# Nanobody substitutions against a DUF403 domain-containing protein

The target was a DUF403 domain-containing protein from Rhodocyclales.

Target sequence: MTECAVHVVQSGLRHFLPACLFADRLLGVLRLVQCHRALCAGWSHTDVGHPCARDGVVSGLDEALASCRAASPARSDGAFVDEIEAGWQALLATRGQLSAEMAFLRHSRLIEQILGRIGLLAEQWPGLDREQDRLVSDYARQLPALAECLGQIRGMCCGVAAQGGCTAFKRTRLLFLCSSAQALLVTAYQCYRGIAPPVEALVARTATESLVHIVRAGFLRERVDYPVAAFYKTATESIDTVFAWIERIGADLKDSVGVNQE

Starting nanobody, numbered sequentially along the chain: QVQLQESGGGLVQPGGSLRLSCAASGFTFGDSLMSWVRQAPGEGREWVSSIMPSGATTYYADSVKGRFTIARDNVKNTLYLLMDSLKSDDTAVYYCARLYTRSGRTSWGQGTQVTVSS

The two are predicted to dock like this:
């Protein structure tokens, strides 16, 4: 074993945990932007007792951005947080002037930026083994993408329910989103080949498959008779199970790397 | 601080029924995703059922669908598992679990033994 190889491994691990913490804080911002997007939708008339309720989301998001800034390991990470905060403040300043559709698109664009930055964690790290690399990929790419895919399904199906029917365009897009959710789930499950998945993974798979079944069975028709509030709640709970899975993997990764340091 | 105490296990004949309870304290029960997990002798832990914070949405493993019912009482901070049509394969220690959250790891109770034997 060469001293050069040992030094490279230790150097890579020194940077991983701060990067993982930053990604965890960005996941918190992501979740709150997704909640705010739903609350700004034209179909959203319900007072839901969900954590995403109303005024708490705005102050929660301000706190989450401050937490990201405090956890920034490098200047480029702090600059990214500044960029996201500027986009968020611009959204707040203009939301009363935007159509419901444009508001949804602007939130989704911000979400895509956040997802892209979280995904940078999945670049290879010299100190991680193959199983850890797969878990990082699920944590930073597959599962955040699944959560957003379910968020897009939530928004579109709530709109379909509110209008009482599904257009051909929305039908095609919902079929794509359902297939994408299923593919992401299959990919994320590959890290459990030969071992029992954690409870969080089993619950999230069951919730995702149940939601997709509801969409395929009831939302791809010219006439749709499904309560908006009921679908919103079911879809939101499914997204929550995906975040519970993300959080479990993140903690397992931190523990795995922390044990190697003594 | 998190405390989960299971009860209601015992010996029952095949086809019989049991009701498990889990008293919870040390956390906000009504905000938590709660689960039942079981472990048979010499085997790994097997997920049985989960229930969302409101109690309205429930999930079941295929092996127990139609026979088991998960429920919660957010006033009494208690989780339940109603088990009907019990089989010998259901013999296990049953654990109440609060699933992983941002503020803490998955928490487990001490377990309650269920034995299905003729």
């Amino acid at each position: 074993m060469t001293e050069c190889a040992v030094h490279v491994v230790q150097s890579g691990l020194r940077h991983f945990l701060p990067a993982c913490l930053f990604a965890d804080r960005l996941l918190g911002v992501l979740r709150l932007v997704q909640c705010h997007r739903a609350l700004c939708a034209g179909w959203s008339h319900t007072d839901v007792g969900h954590p995403c309720a109303r005024d708490g989301v705005v102050s929660g998001l301000d706190e989450a951005l401050a937490s990201c800034r405090a956890a920034s390991p490098a200047r480029s990470d702090g600059a990214f947080v500044d960029e996201i905060e500027a986009g968020w403040q611009a959204l707040l300043a203009t939301r009363g002037q935007l159509s419901a559709e444009m508001a949804f698109l602007r939130h989704s664009r911000l979400i895509e930026q956040i997802l892209g930055r979280i995904g940078l964690l999945a670049e290879q790290w010299p100190g991680l083994d193959r199983e850890q690399d797969r878990l990082v990929s699920d944590y930073a790419r597959q599962l955040p993408a699944l959560a957003e895919c379910l968020g897009q399904i939530r928004g579109m199906c709530c709109g379909v329910a509110a209008q009482g029917g599904c257009t051909a365009f929305k039908r095609t897009r919902l079929l794509f989103l359902c297939s994408s959710a299923q593919a992401l789930l299959v990919t994320a499950y590959q890290c459990y080949r030969g071992i029992a998945p954690p409870v969080e993974a089993l619950v999230a798979r069951t919730a995702t498959e149940s939601l997709v079944h509801i969409v395929r069975a009831g939302f791809l028709r010219e006439r749709v008779d499904y309560p908006v509030a009921a679908f919103y709640k079911t879809a939101t709970e499914s997204i929550d199970t995906v975040f519970a899975w993300i959080e479990r993997i993140g903690a397992d990764l931190k523990d795995s790397v922390g044990v190697n340091q003594e | 601080q998190v405390q989960l105490q299971e009860s209601g296990g015992g010996l029952v004949q095949p086809g019989g029924s049991l009701r498990l309870s889990c008293a919870a304290s040390g956390f906000t029960f009504g905000d938590s995703l709660m689960s039942w997990v079981r472990q048979a002798p010499g085997e790994g832990r097997e997920w049985v059922s989960s229930i969302m914070p409101s109690g309205a949405t429930t999930y079941y493993a295929d092996s127990v669908k139609g026979r088991f019912t998960i429920a919660r009482d957010n006033v009494k901070n208690t989780l339940y598992l109603l088990m009907d049509s019990l089989k010998s394969d259901d013999t296990a220690v049953y654990y109440c679990a609060r699933l992983y959250t941002r503020s803490g790891r998955t928490s487990w109770g001490q377990g309650t033994q269920v034995t299905v034997s003729s």

Every structure and binding effect described here was predicted by computation, not measured.

Step 1. S35N+R102N greatly underperformed the starting design, the first baseline, in silico. Binder R102, in CDR3, had formed salt bridges with target D24 and E247, while S35 in CDR1 only grazed target V199. The variant could not be placed reliably. Losing a positive charge beside those acids plausibly hurt, but the substitutions were not separated.

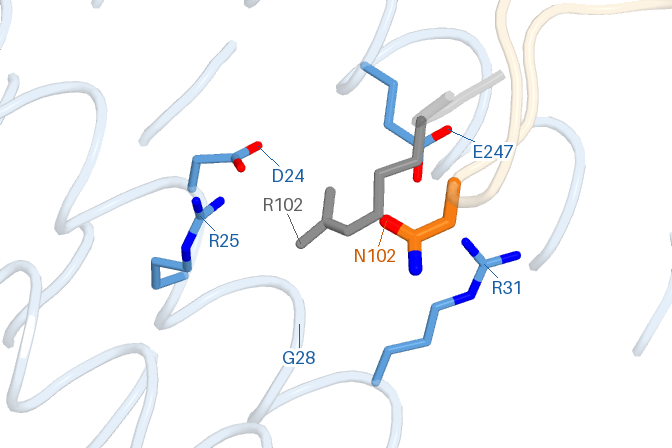
R102N near target D24, R25, G28, R31 and E247, with the old side chain gray, the new one orange and target residues blue. These views use one predicted model apiece and draw its polar contacts as dashes; the text follows the consensus of the predictions, so the two can differ.

Step 2. L33N+A56W was less likely to bind than the baseline, by the model. Binder L33 (CDR1) and A56 (CDR2) had only brushed target T241 and K233, respectively. No dependable pose emerged, and such light contacts did not reveal whether the added polarity or the added bulk mattered.

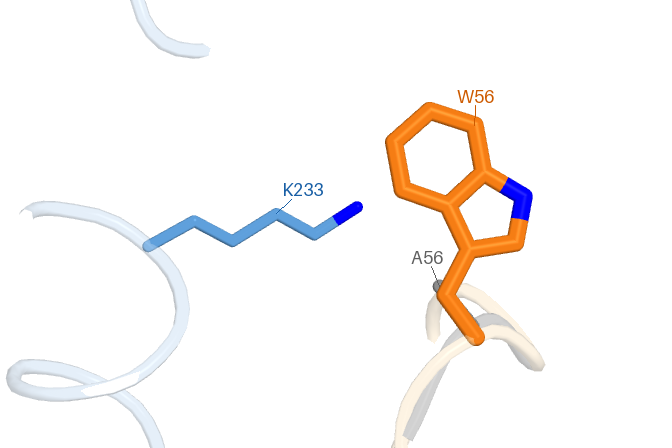
A56W beside target K233, with the variant laid onto the earlier design's pose.

Step 3. With S35P+Y59F, the modelled interaction got much weaker. Binder Y59, in CDR2, had rested against target V203, T206 and A207, and the variant's position was uncertain. Phenylalanine kept the ring but lacked the hydroxyl, while proline may have distorted the strand at binder position 35. Either could have been responsible.

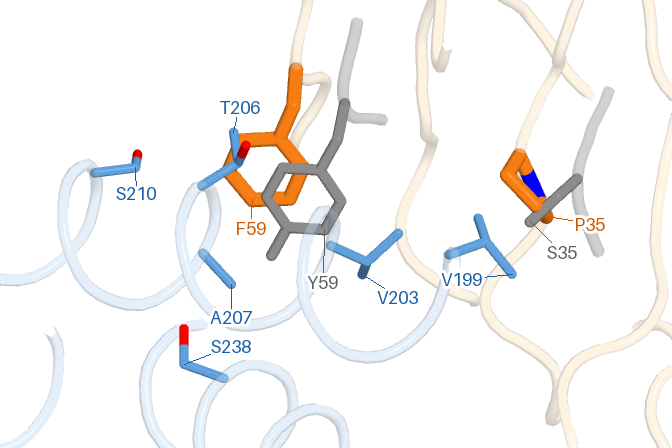
Y59F and S35P with target V199, V203, T206, A207, S210 and S238.

Step 4. Y59V underperformed the baseline in silico. No clear binding mode remained, which suggested that a short, branched valine could not cover the helical surface at target V203, T206 and A207 as the tyrosine ring had.

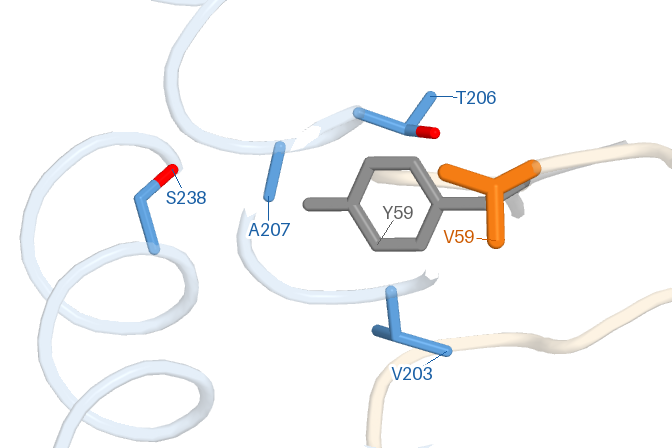
Y59V with target V203, T206, A207 and S238.

Step 5. R105Y made binding far less likely, by the model. Binder R105, in CDR3, had formed salt bridges with target D252 and D255, and the variant lacked a trustworthy pose. Tyrosine removed the charge, but the trouble may instead have been fitting a large, rigid ring into this part of the loop.

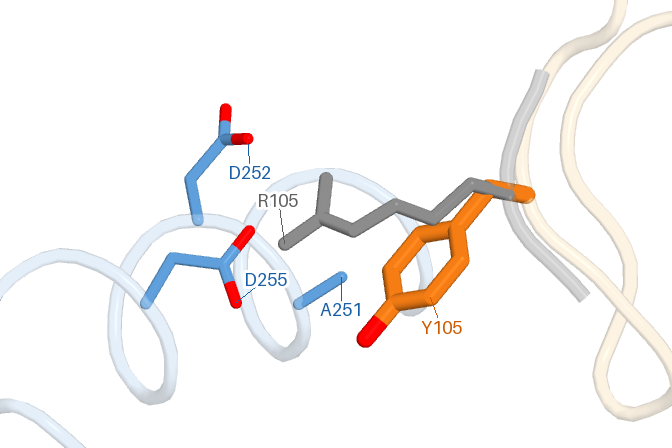
R105Y near target A251, D252 and D255.

Step 6. M52R+Y100D weakened the modelled interaction sharply. Binder M52 (CDR2) had lain against target E237 and T241. Binder Y100 (CDR3) had covered target E247, R248 and A251, its backbone hydrogen-bonding to target E200. Placing charges at these packed positions may have been costly, but without a settled structure neither substitution could be singled out.

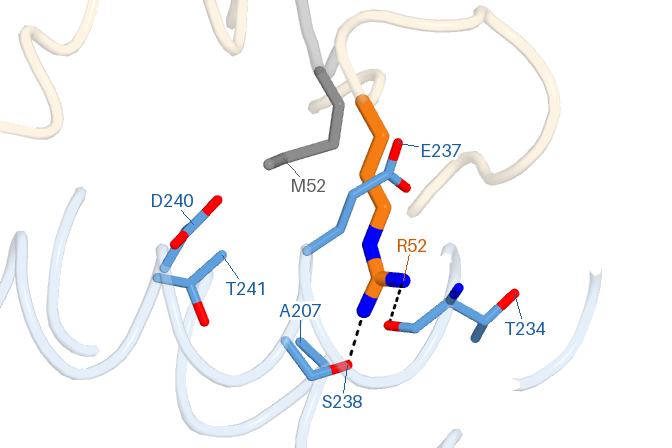
M52R among target A207, T234, E237, S238, D240 and T241.

Step 7. R105P performed about as well as the baseline in silico and was not kept. Proline gave up the salt bridges to target D252 and D255 and made no lasting contact of its own. Those bridges therefore seemed dispensable, so the loss in step 5 more likely reflected the tyrosine itself.

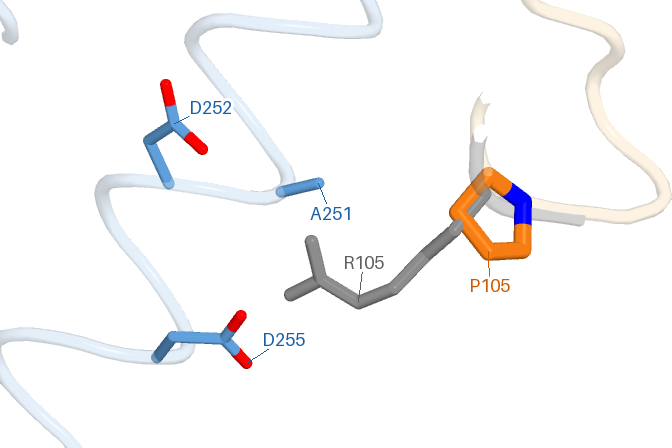
R105P near target A251, D252 and D255.

Step 8. R102K left the modelled interaction essentially unchanged, and the baseline stayed. Lysine leaned against target E247 without reproducing arginine's salt bridges to that residue and target D24. A long, positive side chain apparently sufficed beside this acidic patch.

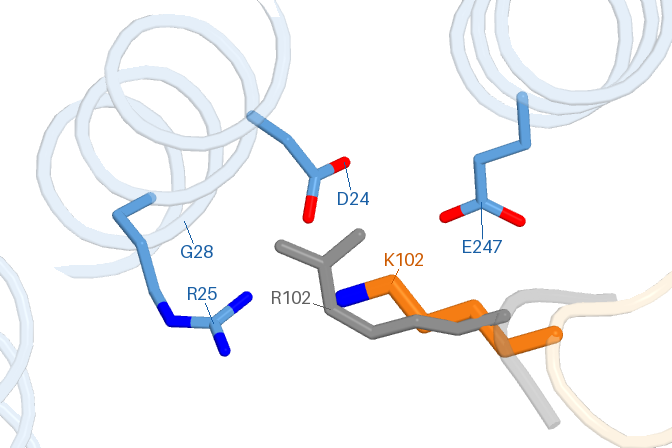
R102K with target D24, R25, G28 and E247.

Step 9. M52L+R105P underperformed by a wide margin in silico. The model could not position it with confidence. Because R105P alone had been neutral, suspicion fell on M52L or the combination. Branched leucine may have fitted against target E237 and T241 less readily than flexible methionine.

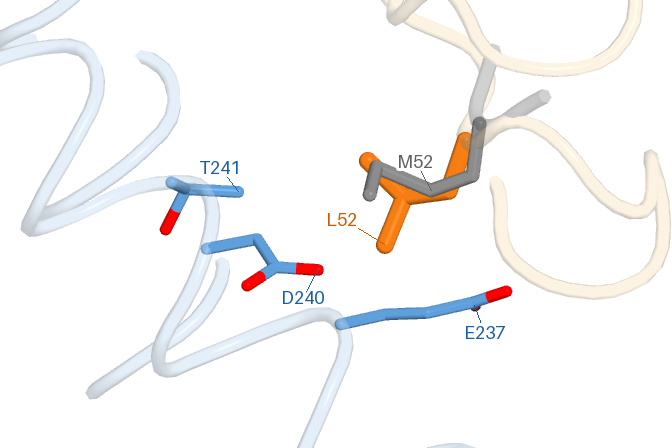
M52L with target E237, D240 and T241.

Step 10. L33I+Y100N greatly outperformed the baseline in silico and replaced it. Binder I33 packed against target T241, which leucine had scarcely reached. Binder N100 kept the backbone hydrogen bond to target E200 and packed against E200 and R248, giving up E247 and A251. Binder R102 and R105 gained packing on target E247 and A251, respectively, although R105 also neared the like-charged target R248. A smaller residue at position 100 may have let CDR3 settle, but the credit could not be divided.

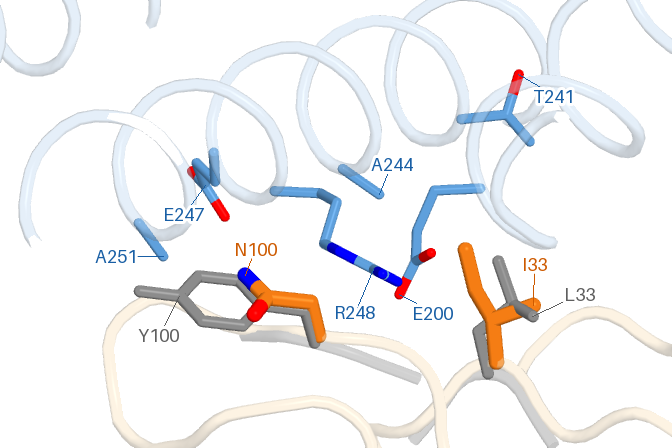
Y100N and L33I with target E200, T241, A244, E247, R248 and A251.

Step 11. S35H+R102Q was far less likely to bind than the new baseline, by the model. Binder R102 had held target D24 and E247 through salt bridges and hydrogen-bonded to the D24 backbone. No reliable complex was predicted. Glutamine lacked the charge, and histidine may have crowded target V199 and V203, which binder S35 had lightly touched.

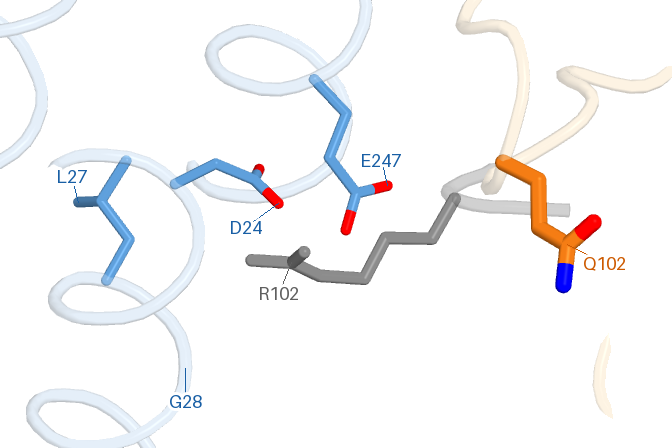
R102Q with target D24, L27, G28 and E247.

Step 12. Y59P made the modelled interaction much weaker. The tyrosine had packed against target T206 and A207, and the variant's placement was unresolved. Proline removed the aromatic surface and, lacking a backbone NH, may also have disturbed the binder's strand.

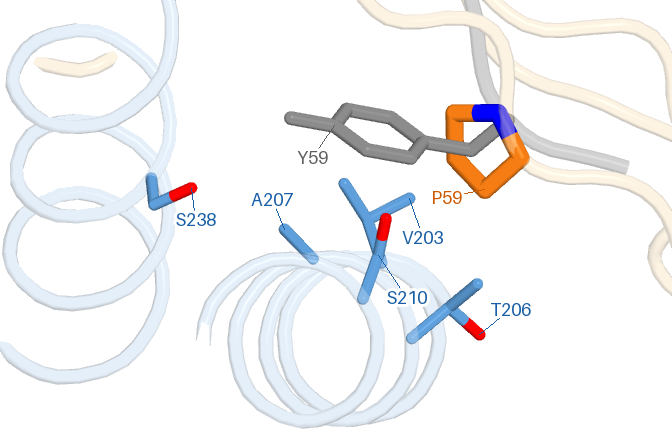
Y59P with target V203, T206, A207, S210 and S238.

Step 13. T101E underperformed in silico. Binder T101, in CDR3, had only skimmed target E247, whereas glutamate formed a salt bridge with target R31 and packed against target A244. However, binder N100 lost its backbone hydrogen bond to target E200 and its packing on R248, and binder R102 lost its bridge to target D24. The new contacts apparently came at too high a cost to their neighbors.

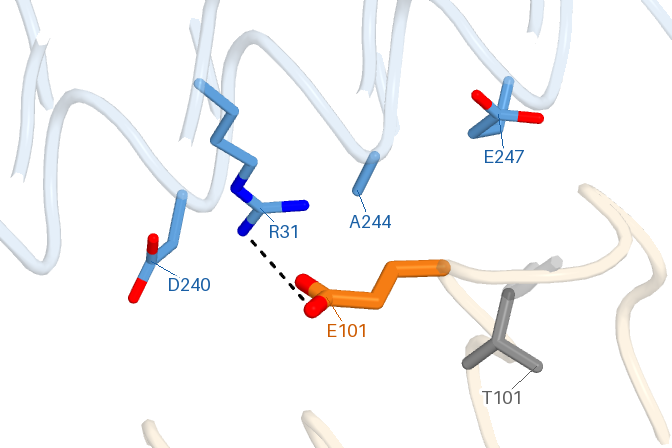
T101E with target R31, D240, A244 and E247.

Step 14. With L99G, binding became far less likely, by the model. Binder L99, in CDR3, had sat against target V199 and E200, and no convincing pose survived its removal. Glycine offered no side chain for packing and may also have loosened the loop.

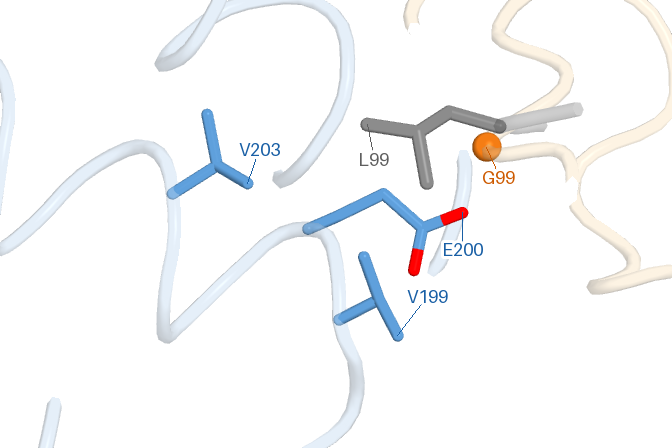
L99G with target V199, E200 and V203.

Step 15. A56T strengthened the modelled interaction and was carried forward. Alanine had barely reached target K233, whereas threonine hydrogen-bonded to it. A small hydroxyl-bearing side chain can accept a hydrogen bond from lysine while adding little bulk, which probably explained the gain.

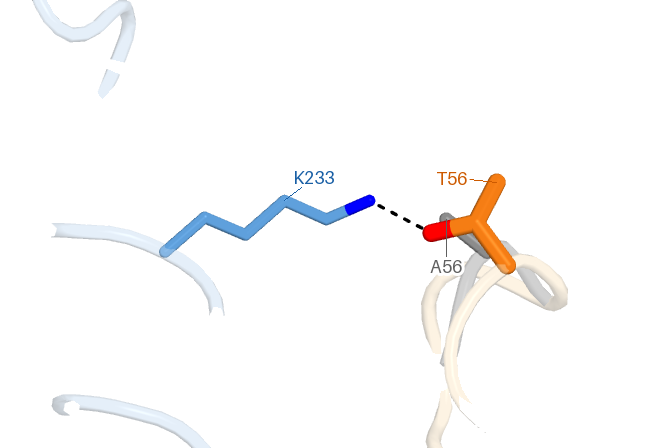
A56T beside target K233.

Step 16. N100A outperformed the baseline in silico and was kept. Alanine retained the hydrogen bond to target E200, which needed only the binder's backbone, and packed against target E247 as well as E200 and R248. Binder I33 showed renewed packing on target T241, and framework residues V37 and W47 gained packing on target V199. Binder R105 lost its bridge to target D252 but also its like-charge encounter with R248. The smaller side chain seemingly allowed a closer overall fit.

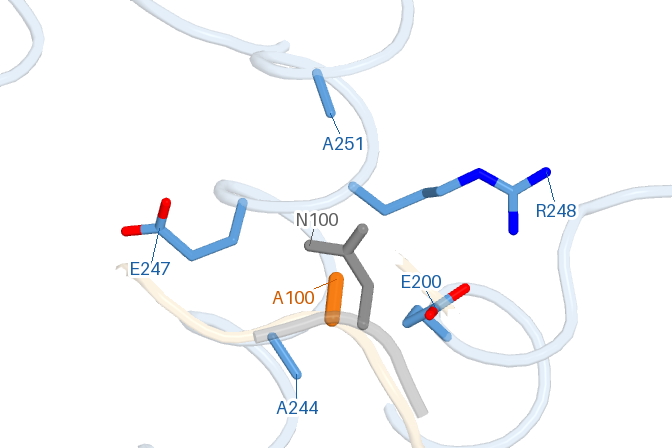
N100A with target E200, A244, E247, R248 and A251.

Step 17. T101V+R102N weakened the modelled interaction, so the baseline stood. Binder V101, like threonine, hardly touched target E247. Binder N102 only grazed that residue, losing arginine's salt bridges, packing and hydrogen bond to the target D24 backbone. Binder S103 gained hydrogen bonds to target D24 and E247, apparently too little compensation. The contacts pointed toward R102N, though it was never tested alone.

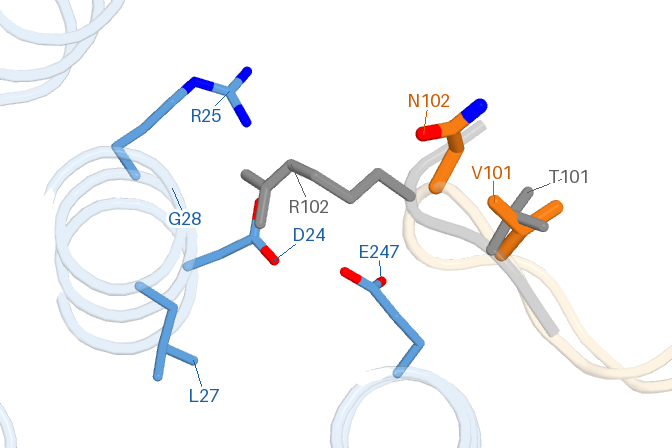
R102N and T101V with target D24, R25, L27, G28 and E247.

The best design came from step 16, carried L33I+A56T+Y100A relative to the start, and greatly outperformed it in silico, with a confidently predicted interface.

Final sequence: QVQLQESGGGLVQPGGSLRLSCAASGFTFGDSIMSWVRQAPGEGREWVSSIMPSGTTTYYADSVKGRFTIARDNVKNTLYLLMDSLKSDDTAVYYCARLATRSGRTSWGQGTQVTVSS

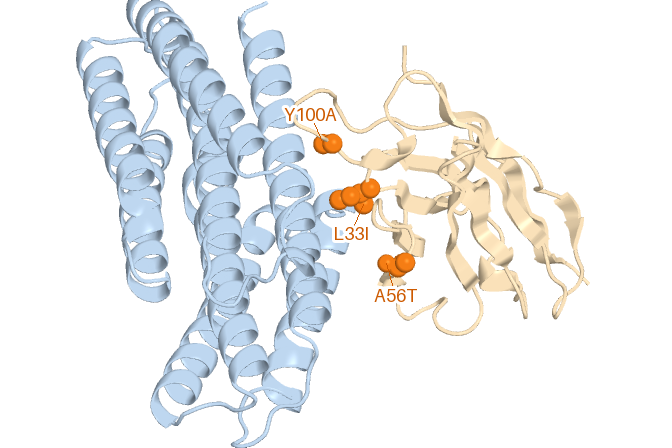
The whole final complex, with the target pale blue, the binder pale orange and side chains that differ from the start as orange spheres.

For this target, the predictions favored hydrophobic and aromatic cover over the helical surface from V199 to A207, supplied by binder V37, W47, Y59 and L99. Beside it, they favored binder I33 and a flexible M52 against target T241, with small hydroxyl-bearing residues at binder positions 54, 56 and 57 hydrogen-bonding to target K233 or E237. In CDR3, they favored a small residue at 100, whose backbone joined binder T106 in hydrogen-bonding to target E200, and a long, positive residue at 102 facing target D24 and E247. Binder positions 37, 47, 54, 57 and 106 were never varied, so their roles rested on modelled contacts alone.

The predictions disfavored removing the ring at binder position 59 or the side chain at 99, as well as glutamate at 101 and tyrosine at 105, although the charge at 105 appeared optional. Replacing S35 or M52, or neutralizing R102, also accompanied weaker predicted binding, but these were only ever tried in paired substitutions.